Minibinder design against a Verrucomicrobiota SET domain methyltransferase

The binder covers a long surface on a SET domain-containing protein-lysine N-methyltransferase from Verrucomicrobiota. This surface runs from a proline-bearing strand, across a middle region of polar and aromatic residues, to a patch of leucine and phenylalanine. The 69-residue binder lays two helices along it.

Target sequence: MMLVSVRVAPSRIHGLGLFSTEFVPRGAPIWRFEPGFDQTFSSGQLALLPAGAQAHLRWFGWVDRLTSHWVLSGDHACFMNHDPRPNTGVSSDSLDRTVTIALRDISAGEELTCDYHAFDAEAEAKLGSAAQSYG

Starting binder: MSSEELLERIEELGEAAMEVRRQIADLLGEIVGRGQMTEEDAERLNSLLREFLELADEAEEAVEEYFSQ

The two are predicted to dock like this:
């Protein structure tokens, strides 16, 4: 669940992007997994779903590197683009990997980005495909 | 269409896609929570997935036009 005010807009990184509508100080929480709002699925649960739903999870969700479960965010978080120098991520000082924070001060109107390699087991596959989607 | 008109359209398409995506997420959670999918579930899910793809395709086209100006 997004914990800051955001809007979807055109991104120079890739397609649609997610932009903060407010100033966010370094260390402030950006996103947290919220049980019952965000969804998780095991491989067995995924197999109950039709191919179109599995494709949607693959493109707009992720496979958590620690649990191997599929995760689908319940809000705008799916529009957050990858950057190798992101402004959001997990703090090196925190043991709570379920919370994403601002890695630096984020201005109103700035695009929010994360490093997909830090949490998504399929990051390399997605970034290869995403690089080809907008020619 | 002007850049400002395209920007407004892109924002509207993004919000509409998010609203459809939220309904997909809620329905998938219900299906998995029950451990089975009814014919009614499958029809609704397919309808939502088609709507999402249409909105995403329209948004992609509008973004391409926006940056071509």
């Amino acid at each position: 669940m997004m914990l800051v005010s955001v809007r979807v807009a055109p991104s120079r990184i890739h397609g649609l992007g997610l932009f903060s509508t407010e100033f966010v100080p370094r260390g402030a929480p950006i996103w947290r997994f919220e049980p019952g709002f965000d969804q998780t699925f095991s491989s067995g649960q995924l197999a109950l779903l039709p191919a179109g739903a599995q494709a949607h999870l693959r493109w707009f969700g992720w496979v958590d590197r620690l649990t191997s479960h599929w995760v689908l965010s319940g809000d705008h978080a799916c529009f957050m683009n990858h950057d190798p120098r992101p402004n959001t991520g997990v703090s090196s000082d925190s043991l709570d990997r379920t919370v994403t924070i601002a890695l630096r001060d984020i201005s109103a109107g700035e695009e929010l980005t994360c490093d997909y390699h830090a949490f998504d087991a399929e990051a390399e596959a997605k970034l290869g495909s995403a690089a080809q989607s907008y020619g | 269409m002007s850049s400002e008109e395209l920007l407004e359209r892109i924002e509207e398409l993004g919000e509409a896609a998010m609203e459809v995506r939220r309904q997909i997420a809620d329905l998938l959670g219900e299906i998995v929570g029950r451990g089975q999918m009814t014919e009614e579930d499958a029809e609704r899910l397919n309808s939502l997935l088609r709507e999402f793809l249409e909105l995403a395709d329209e948004a992609e086209e509008a973004v391409e036009e926006y940056f071509s100006q």

All structures and outcomes described here are computed predictions, and none has been checked by experiment. Each variant is compared with the parent sequence, meaning the best design up to that point. Residues belong to the binder unless marked as the target's.

The predicted effect of L49Y+E60Q+F67D on binding is strongly unfavorable. In the parent sequence, L49 on helix 2 rests against target G52, A53 and H56, F67 covers target P10, S11 and R12, and E60 has no stable partner. The variant cannot be placed reliably, so its contacts are unknown. Crowding at 49 or charge replacing a ring at 67 could be responsible, and all three substitutions are dropped.

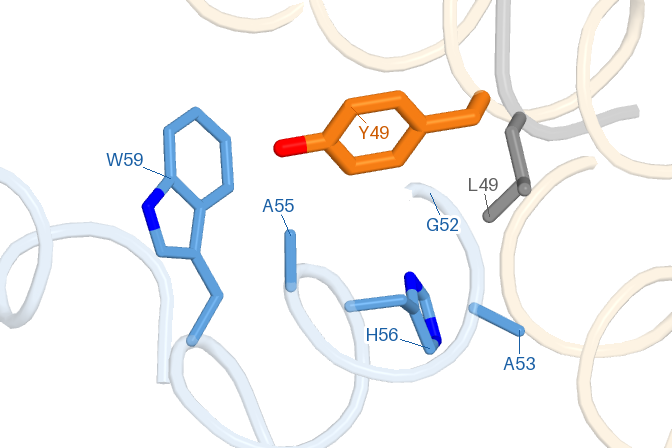
L49Y near target G52, A53, A55, H56 and W59, with the old side chain gray, the new one orange and target residues blue. Only one of the repeated predictions is pictured each time, with dashes for its possible hydrogen bonds; only those that persist from model to model count as bonds in the text.

Here E60D keeps predicted binding steady. The shorter acid on helix 2 only grazes target G15 and L16, where glutamate has no lasting contact, so little changes and E60 stays.

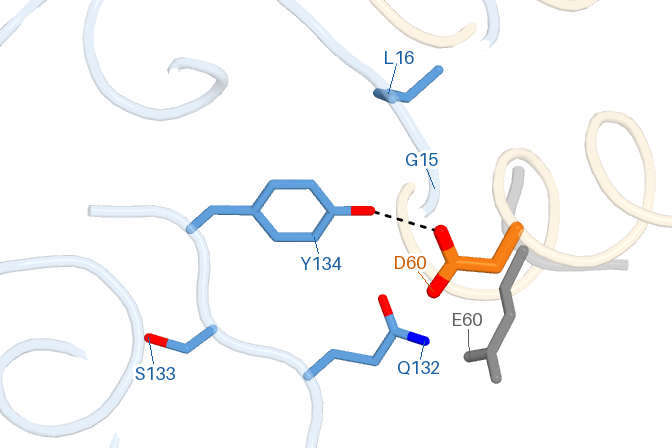
E60D beside target G15, L16 and Y134.

If Y66E is made, binding is expected to be poorer. The tyrosine on helix 2 lies against target P10, which glutamate hardly reaches, and neighboring F67 loses target R12. An aromatic face probably suits the nonpolar proline ring better than a carboxylate does. Y66 is retained.

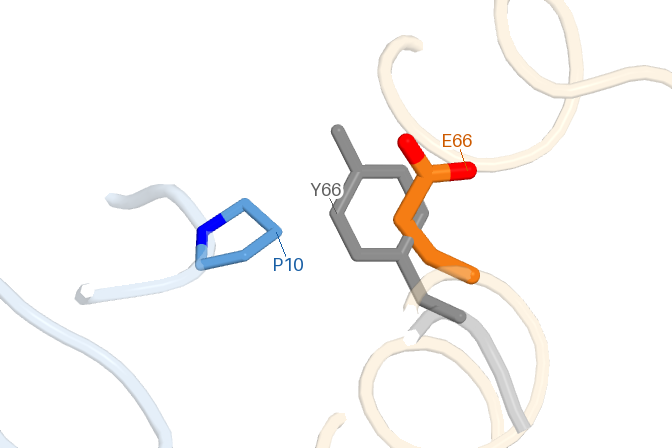
Y66E beside target P10.

The computed effect of L28M is favorable. Leucine on helix 1 meets target F41 and L49, while methionine keeps both and also reaches target A53, L57 and L72. Nearby, I31 and V32 pick up target L49, and N46 meets target P50. In this sequence context, the longer, flexible chain seems to fit the hydrophobic patch more fully. The variant becomes the parent sequence.

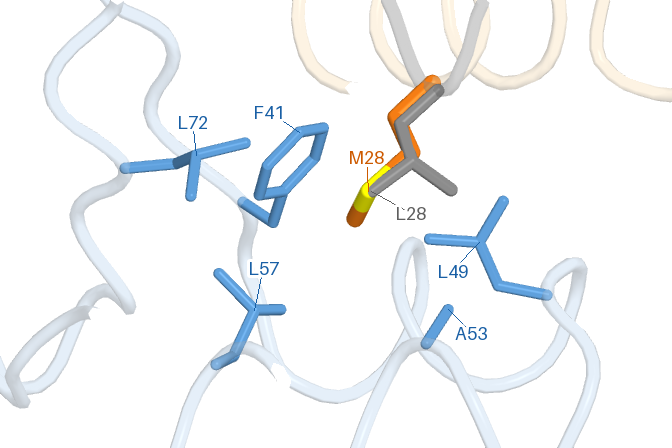
L28M among target F41, L49, A53, L57 and L72.

Here M28F+I31W sharply lowers predicted binding. Both original side chains lean on target L49, and with the replacements no dependable bound arrangement emerges. Two rigid rings a helical turn apart may overfill the patch, though neither is tested alone. Both are discarded.

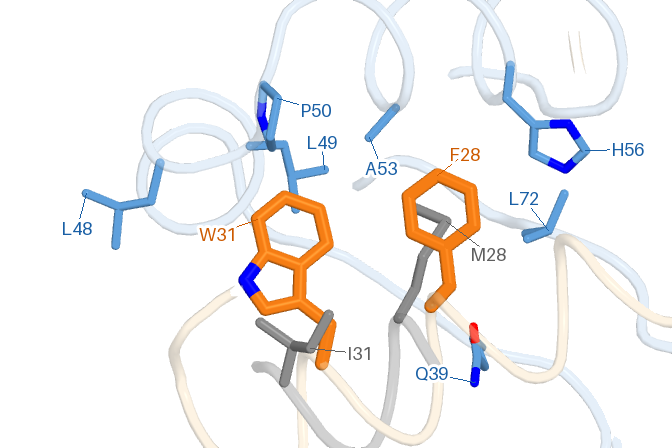
M28F+I31W near target L48, L49, P50, A53 and L72.

With E15D+R22H, binding is expected to be better, and both are carried forward. On helix 1, E15 hydrogen bonds to target H76, which aspartate only brushes. R22 hydrogen bonds to the backbone of target F37 and G74, whereas histidine sits against target F37 and bonds to target G74 backbone to backbone. I10, E11 and R21 gain contacts with target V8, R7 and D75, respectively. Shorter side chains may let the helix settle, but the credit cannot be divided.

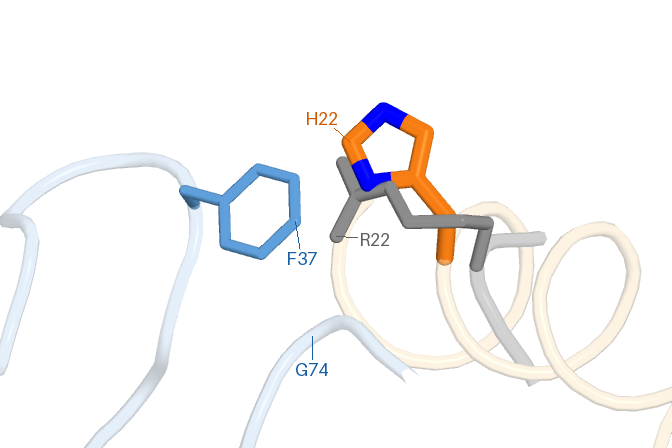
R22H beside target F37 and G74.

The predicted effect of R21Q is strongly favorable, and it joins the parent sequence. Arginine, on helix 1 at the center of the interface, hydrogen bonds to target H56, S73 and the F60 backbone, and touches target L72, D75 and C78. Glutamine keeps the bond to target H56 and lies against target L72, G74 and D75. Since it makes fewer contacts, the gain may come from satisfying a partly enclosed polar site without burying a bulky charged group.

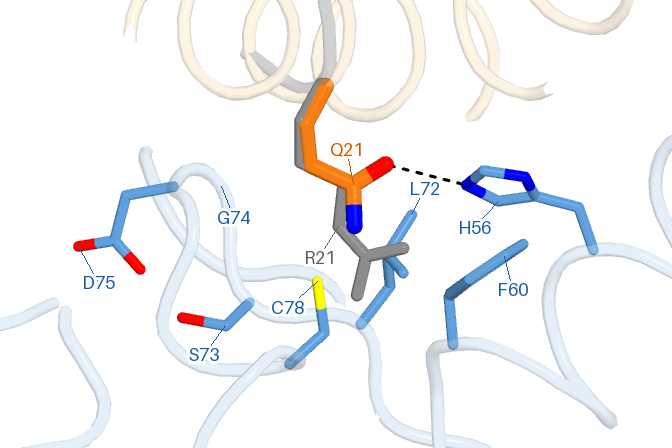
R21Q among target H56, F60, L72, S73, G74 and D75.

Here E11D+A25M+F52L greatly lowers modelled binding and is set aside. Aspartate largely loses the contact of E11 with target R7. On helix 2, leucine keeps target F60 but gives up the contacts of F52 with target H56 and F79. Methionine presses into target D38, Q39 and L72 through G74, an area that A25 only skims, while H22 loses target F37. Wedging at 25 and lost aromatic packing at 52 are both plausible causes.

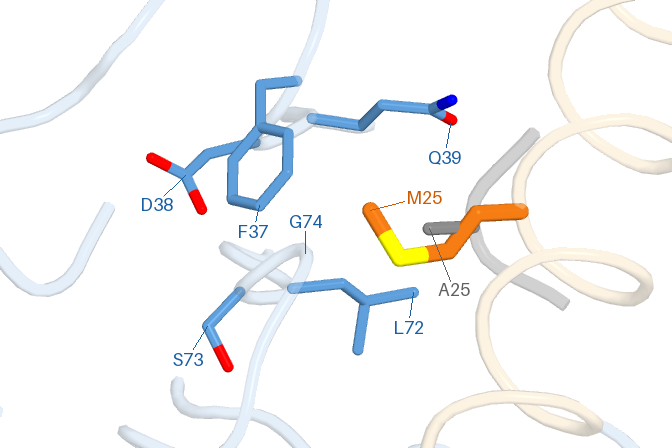
A25M near target F37, D38, Q39, L72, S73 and G74.

If Q21F is made, binding is predicted to be much poorer. The ring contacts target H56, F60, L72 and C78 but cannot replace glutamine's hydrogen bond. Farther along the helix, I10 loses target V8 and A9, and A17 loses target F79. The site appears to need a compact polar group, and Q21 stays.

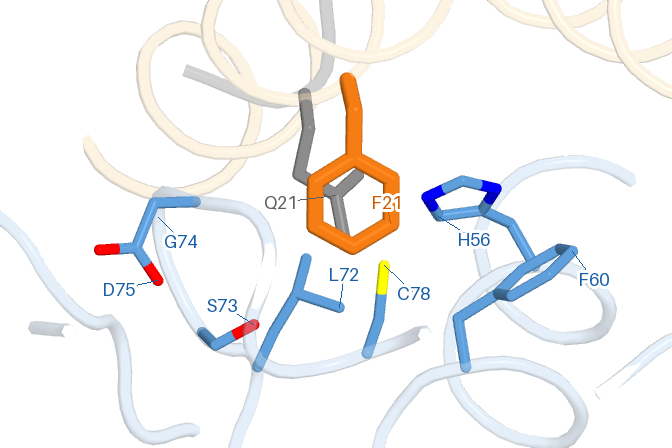
Q21F among target H56, F60, L72 and C78.

For E11T+A59R, the computed effect is strongly unfavorable. Threonine trades contact with target R7 for a hydrogen bond to the target V8 backbone. Arginine on helix 2 keeps alanine's contact with target L16 and extends to target F79, while A17 loses that ring and I10 loses target V8 and A9. The large charged side chain may displace helix 1, though its role is not isolated. Neither substitution is kept.

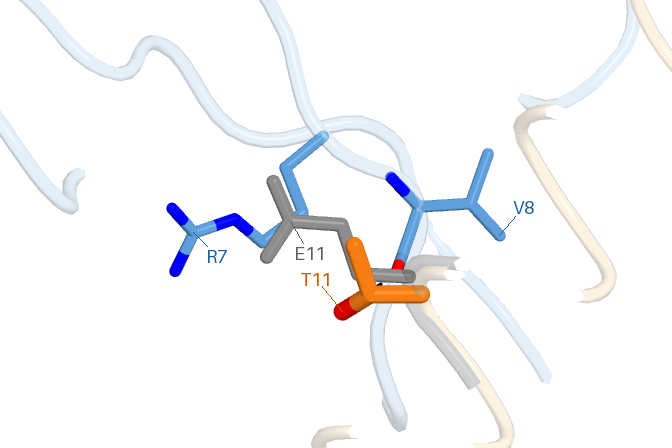
E11T beside target R7 and V8.

Here F67W leaves predicted binding about level and is not adopted. Near the end of helix 2, tryptophan covers target P10 and R12 as phenylalanine does, but misses target S11. Either ring seems adequate.

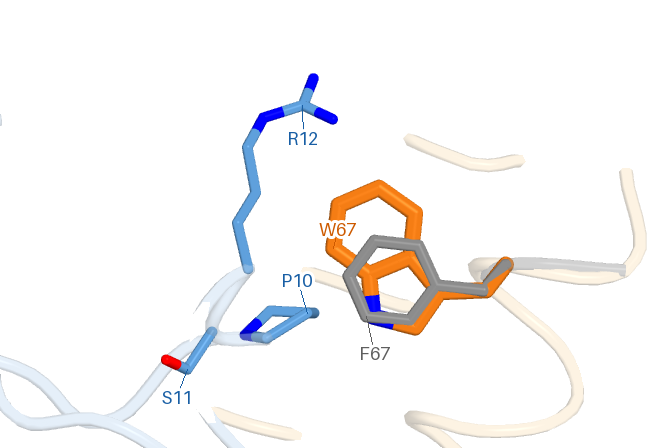
F67W beside target P10, S11 and R12.

If M18A+A56V+F67W is made, binding is expected to improve, and all three enter the parent sequence. Alanine on helix 1 preserves methionine's contacts with target D75 and H76, while D15 gains a hydrogen bond to target H76 and Q21 loses target D75. Position 56 on helix 2 switches from target Y134 to F79, and W67 again covers target P10 and R12. Because F67W alone is neutral, the gain probably involves reduced bulk at 18, valine's nonpolar packing at 56, or the combination.

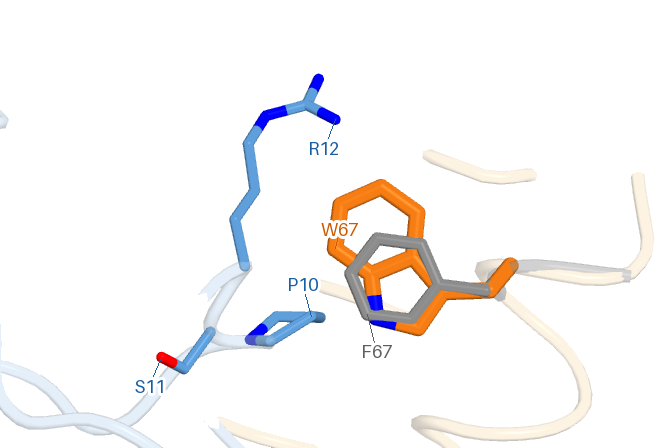
F67W, as part of the triple substitution, with target P10, S11 and R12.

The predicted effect of A17L+I24A is essentially nil, and the parent sequence stands. On helix 1, leucine meets target F79 just as A17 does, while shortening I24 removes its contact with target H56. Elsewhere, changes include V56 gaining target F60 and D15 losing its hydrogen bond, so gains and losses may cancel.

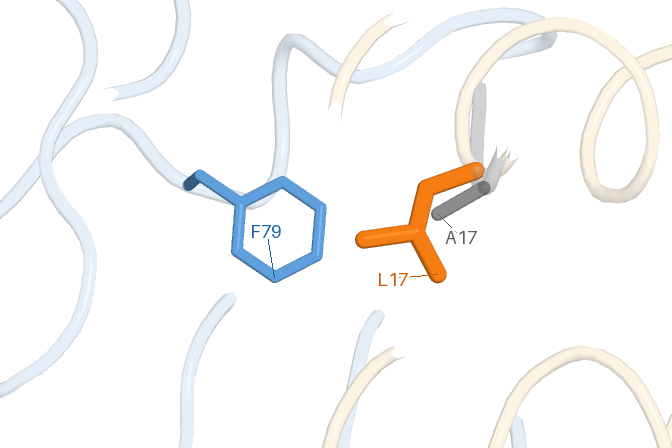
A17L beside target F79.

Here Q21N+A25G+G29A holds modelled binding steady and is not carried forward. Asparagine preserves glutamine's hydrogen bonds to target H56 and the S73 backbone, suggesting that either amide can serve. Position 25 remains at the fringe of contact, and A29 rests on target Q39, which glycine scarcely reaches.

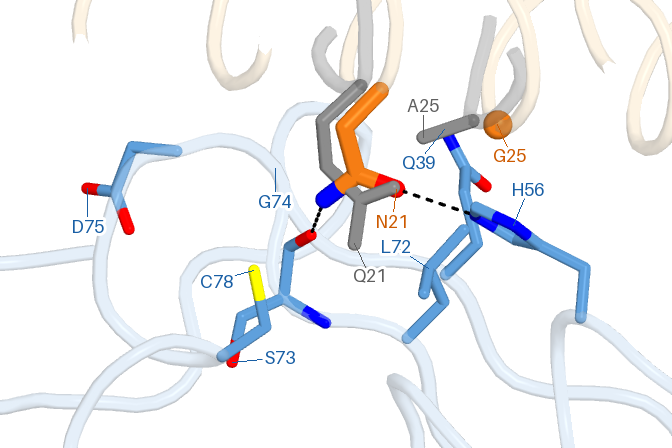
Q21N+A25G near target Q39, H56, L72 and S73.

If M28L is made, binding is expected to be comparable, so M28 stays. Leucine retains target F41 and L49 but loses target L57, and I31 loses target L49. Methionine's earlier advantage may depend on the surrounding sequence; the contacts do not explain why it fades.

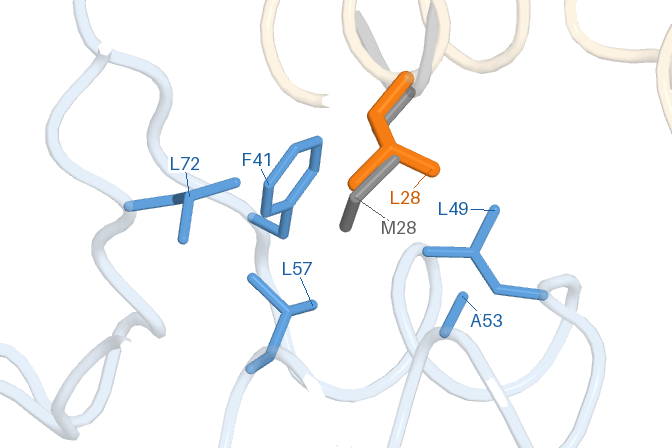
M28L among target F41, L49, A53, L57 and L72.

The computed effect of G29A+E60L is neutral, and neither is kept. Alanine again reaches target Q39, and leucine adds target G15 to glutamate's contact with target L16. Extra nonpolar contact at these sites apparently adds little.

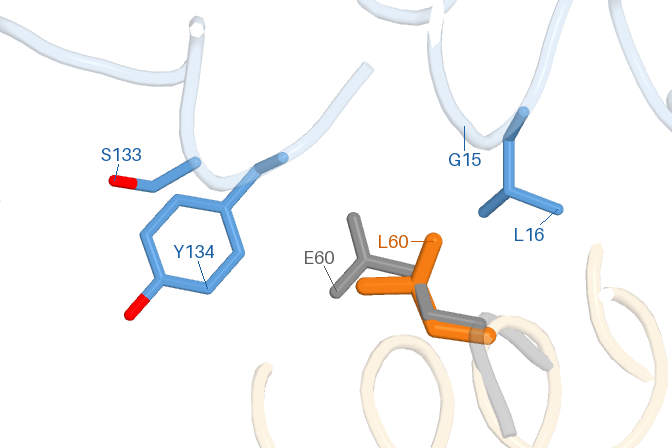
E60L near target G15, L16, S133 and Y134.

Here E11A keeps predicted binding about the same and is not adopted. Glutamate lies along target R7, whereas alanine only grazes target R7 and V8. The acid therefore seems dispensable, despite its salt bridge to target R7 in the starting design.

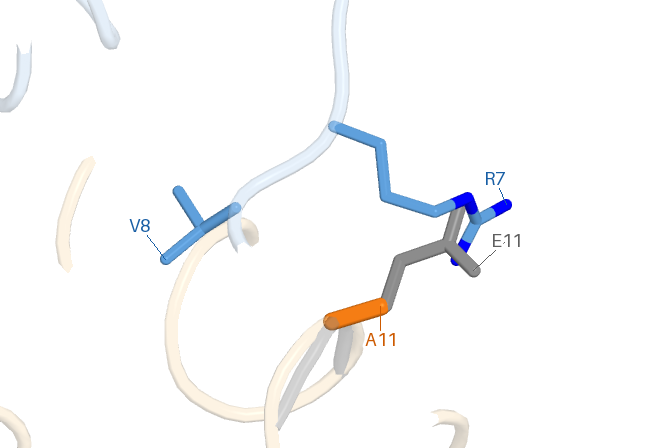
E11A beside target R7 and V8.

The best design overall carries E15D+M18A+R21Q+R22H+L28M+A56V+F67W. Its interface is modelled with confidence, and it is predicted to bind far better than the starting binder.

Final binder: MSSEELLERIEELGDAAAEVQHQIADLMGEIVGRGQMTEEDAERLNSLLREFLELVDEAEEAVEEYWSQ

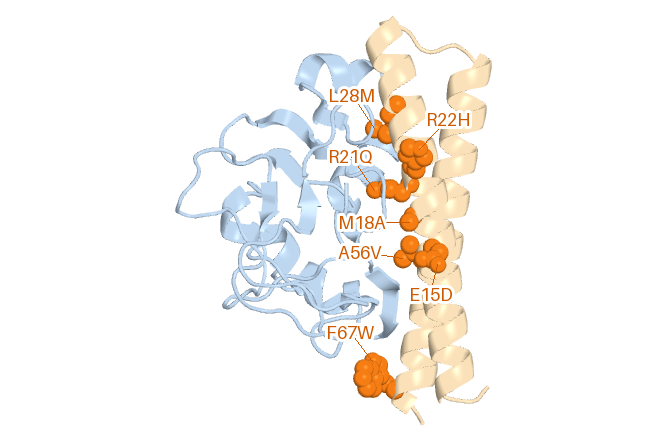
The final complex, with the target pale blue, the binder pale orange and side chains that differ from the start as orange spheres.

The predictions favor a compact, neutral amide at position 21, hydrogen bonding to target H56 and the S73 backbone. Glutamine does much better there than arginine or phenylalanine. Around it they favor D15 and A18 by target H76, H22 on target F37 and V56 on target F79, although these are supported only in combinations. At one end, methionine or leucine at 28 covers target F41 and L49 alongside the aliphatic I31 and V32. At the other, aromatic rings at 66 and 67 cover target P10. Between them, binder L49 and F52 supply nonpolar packing around target H56, while positions 11 and 60 appear tolerant.

The predictions disfavor a large charged or aromatic group at 21 and an acid at 66. With less certainty, because the substitutions come in groups, they also argue against bulky residues at 25 and 59, rings at 28, 31 and 49, and removing the rings at 52 and 67.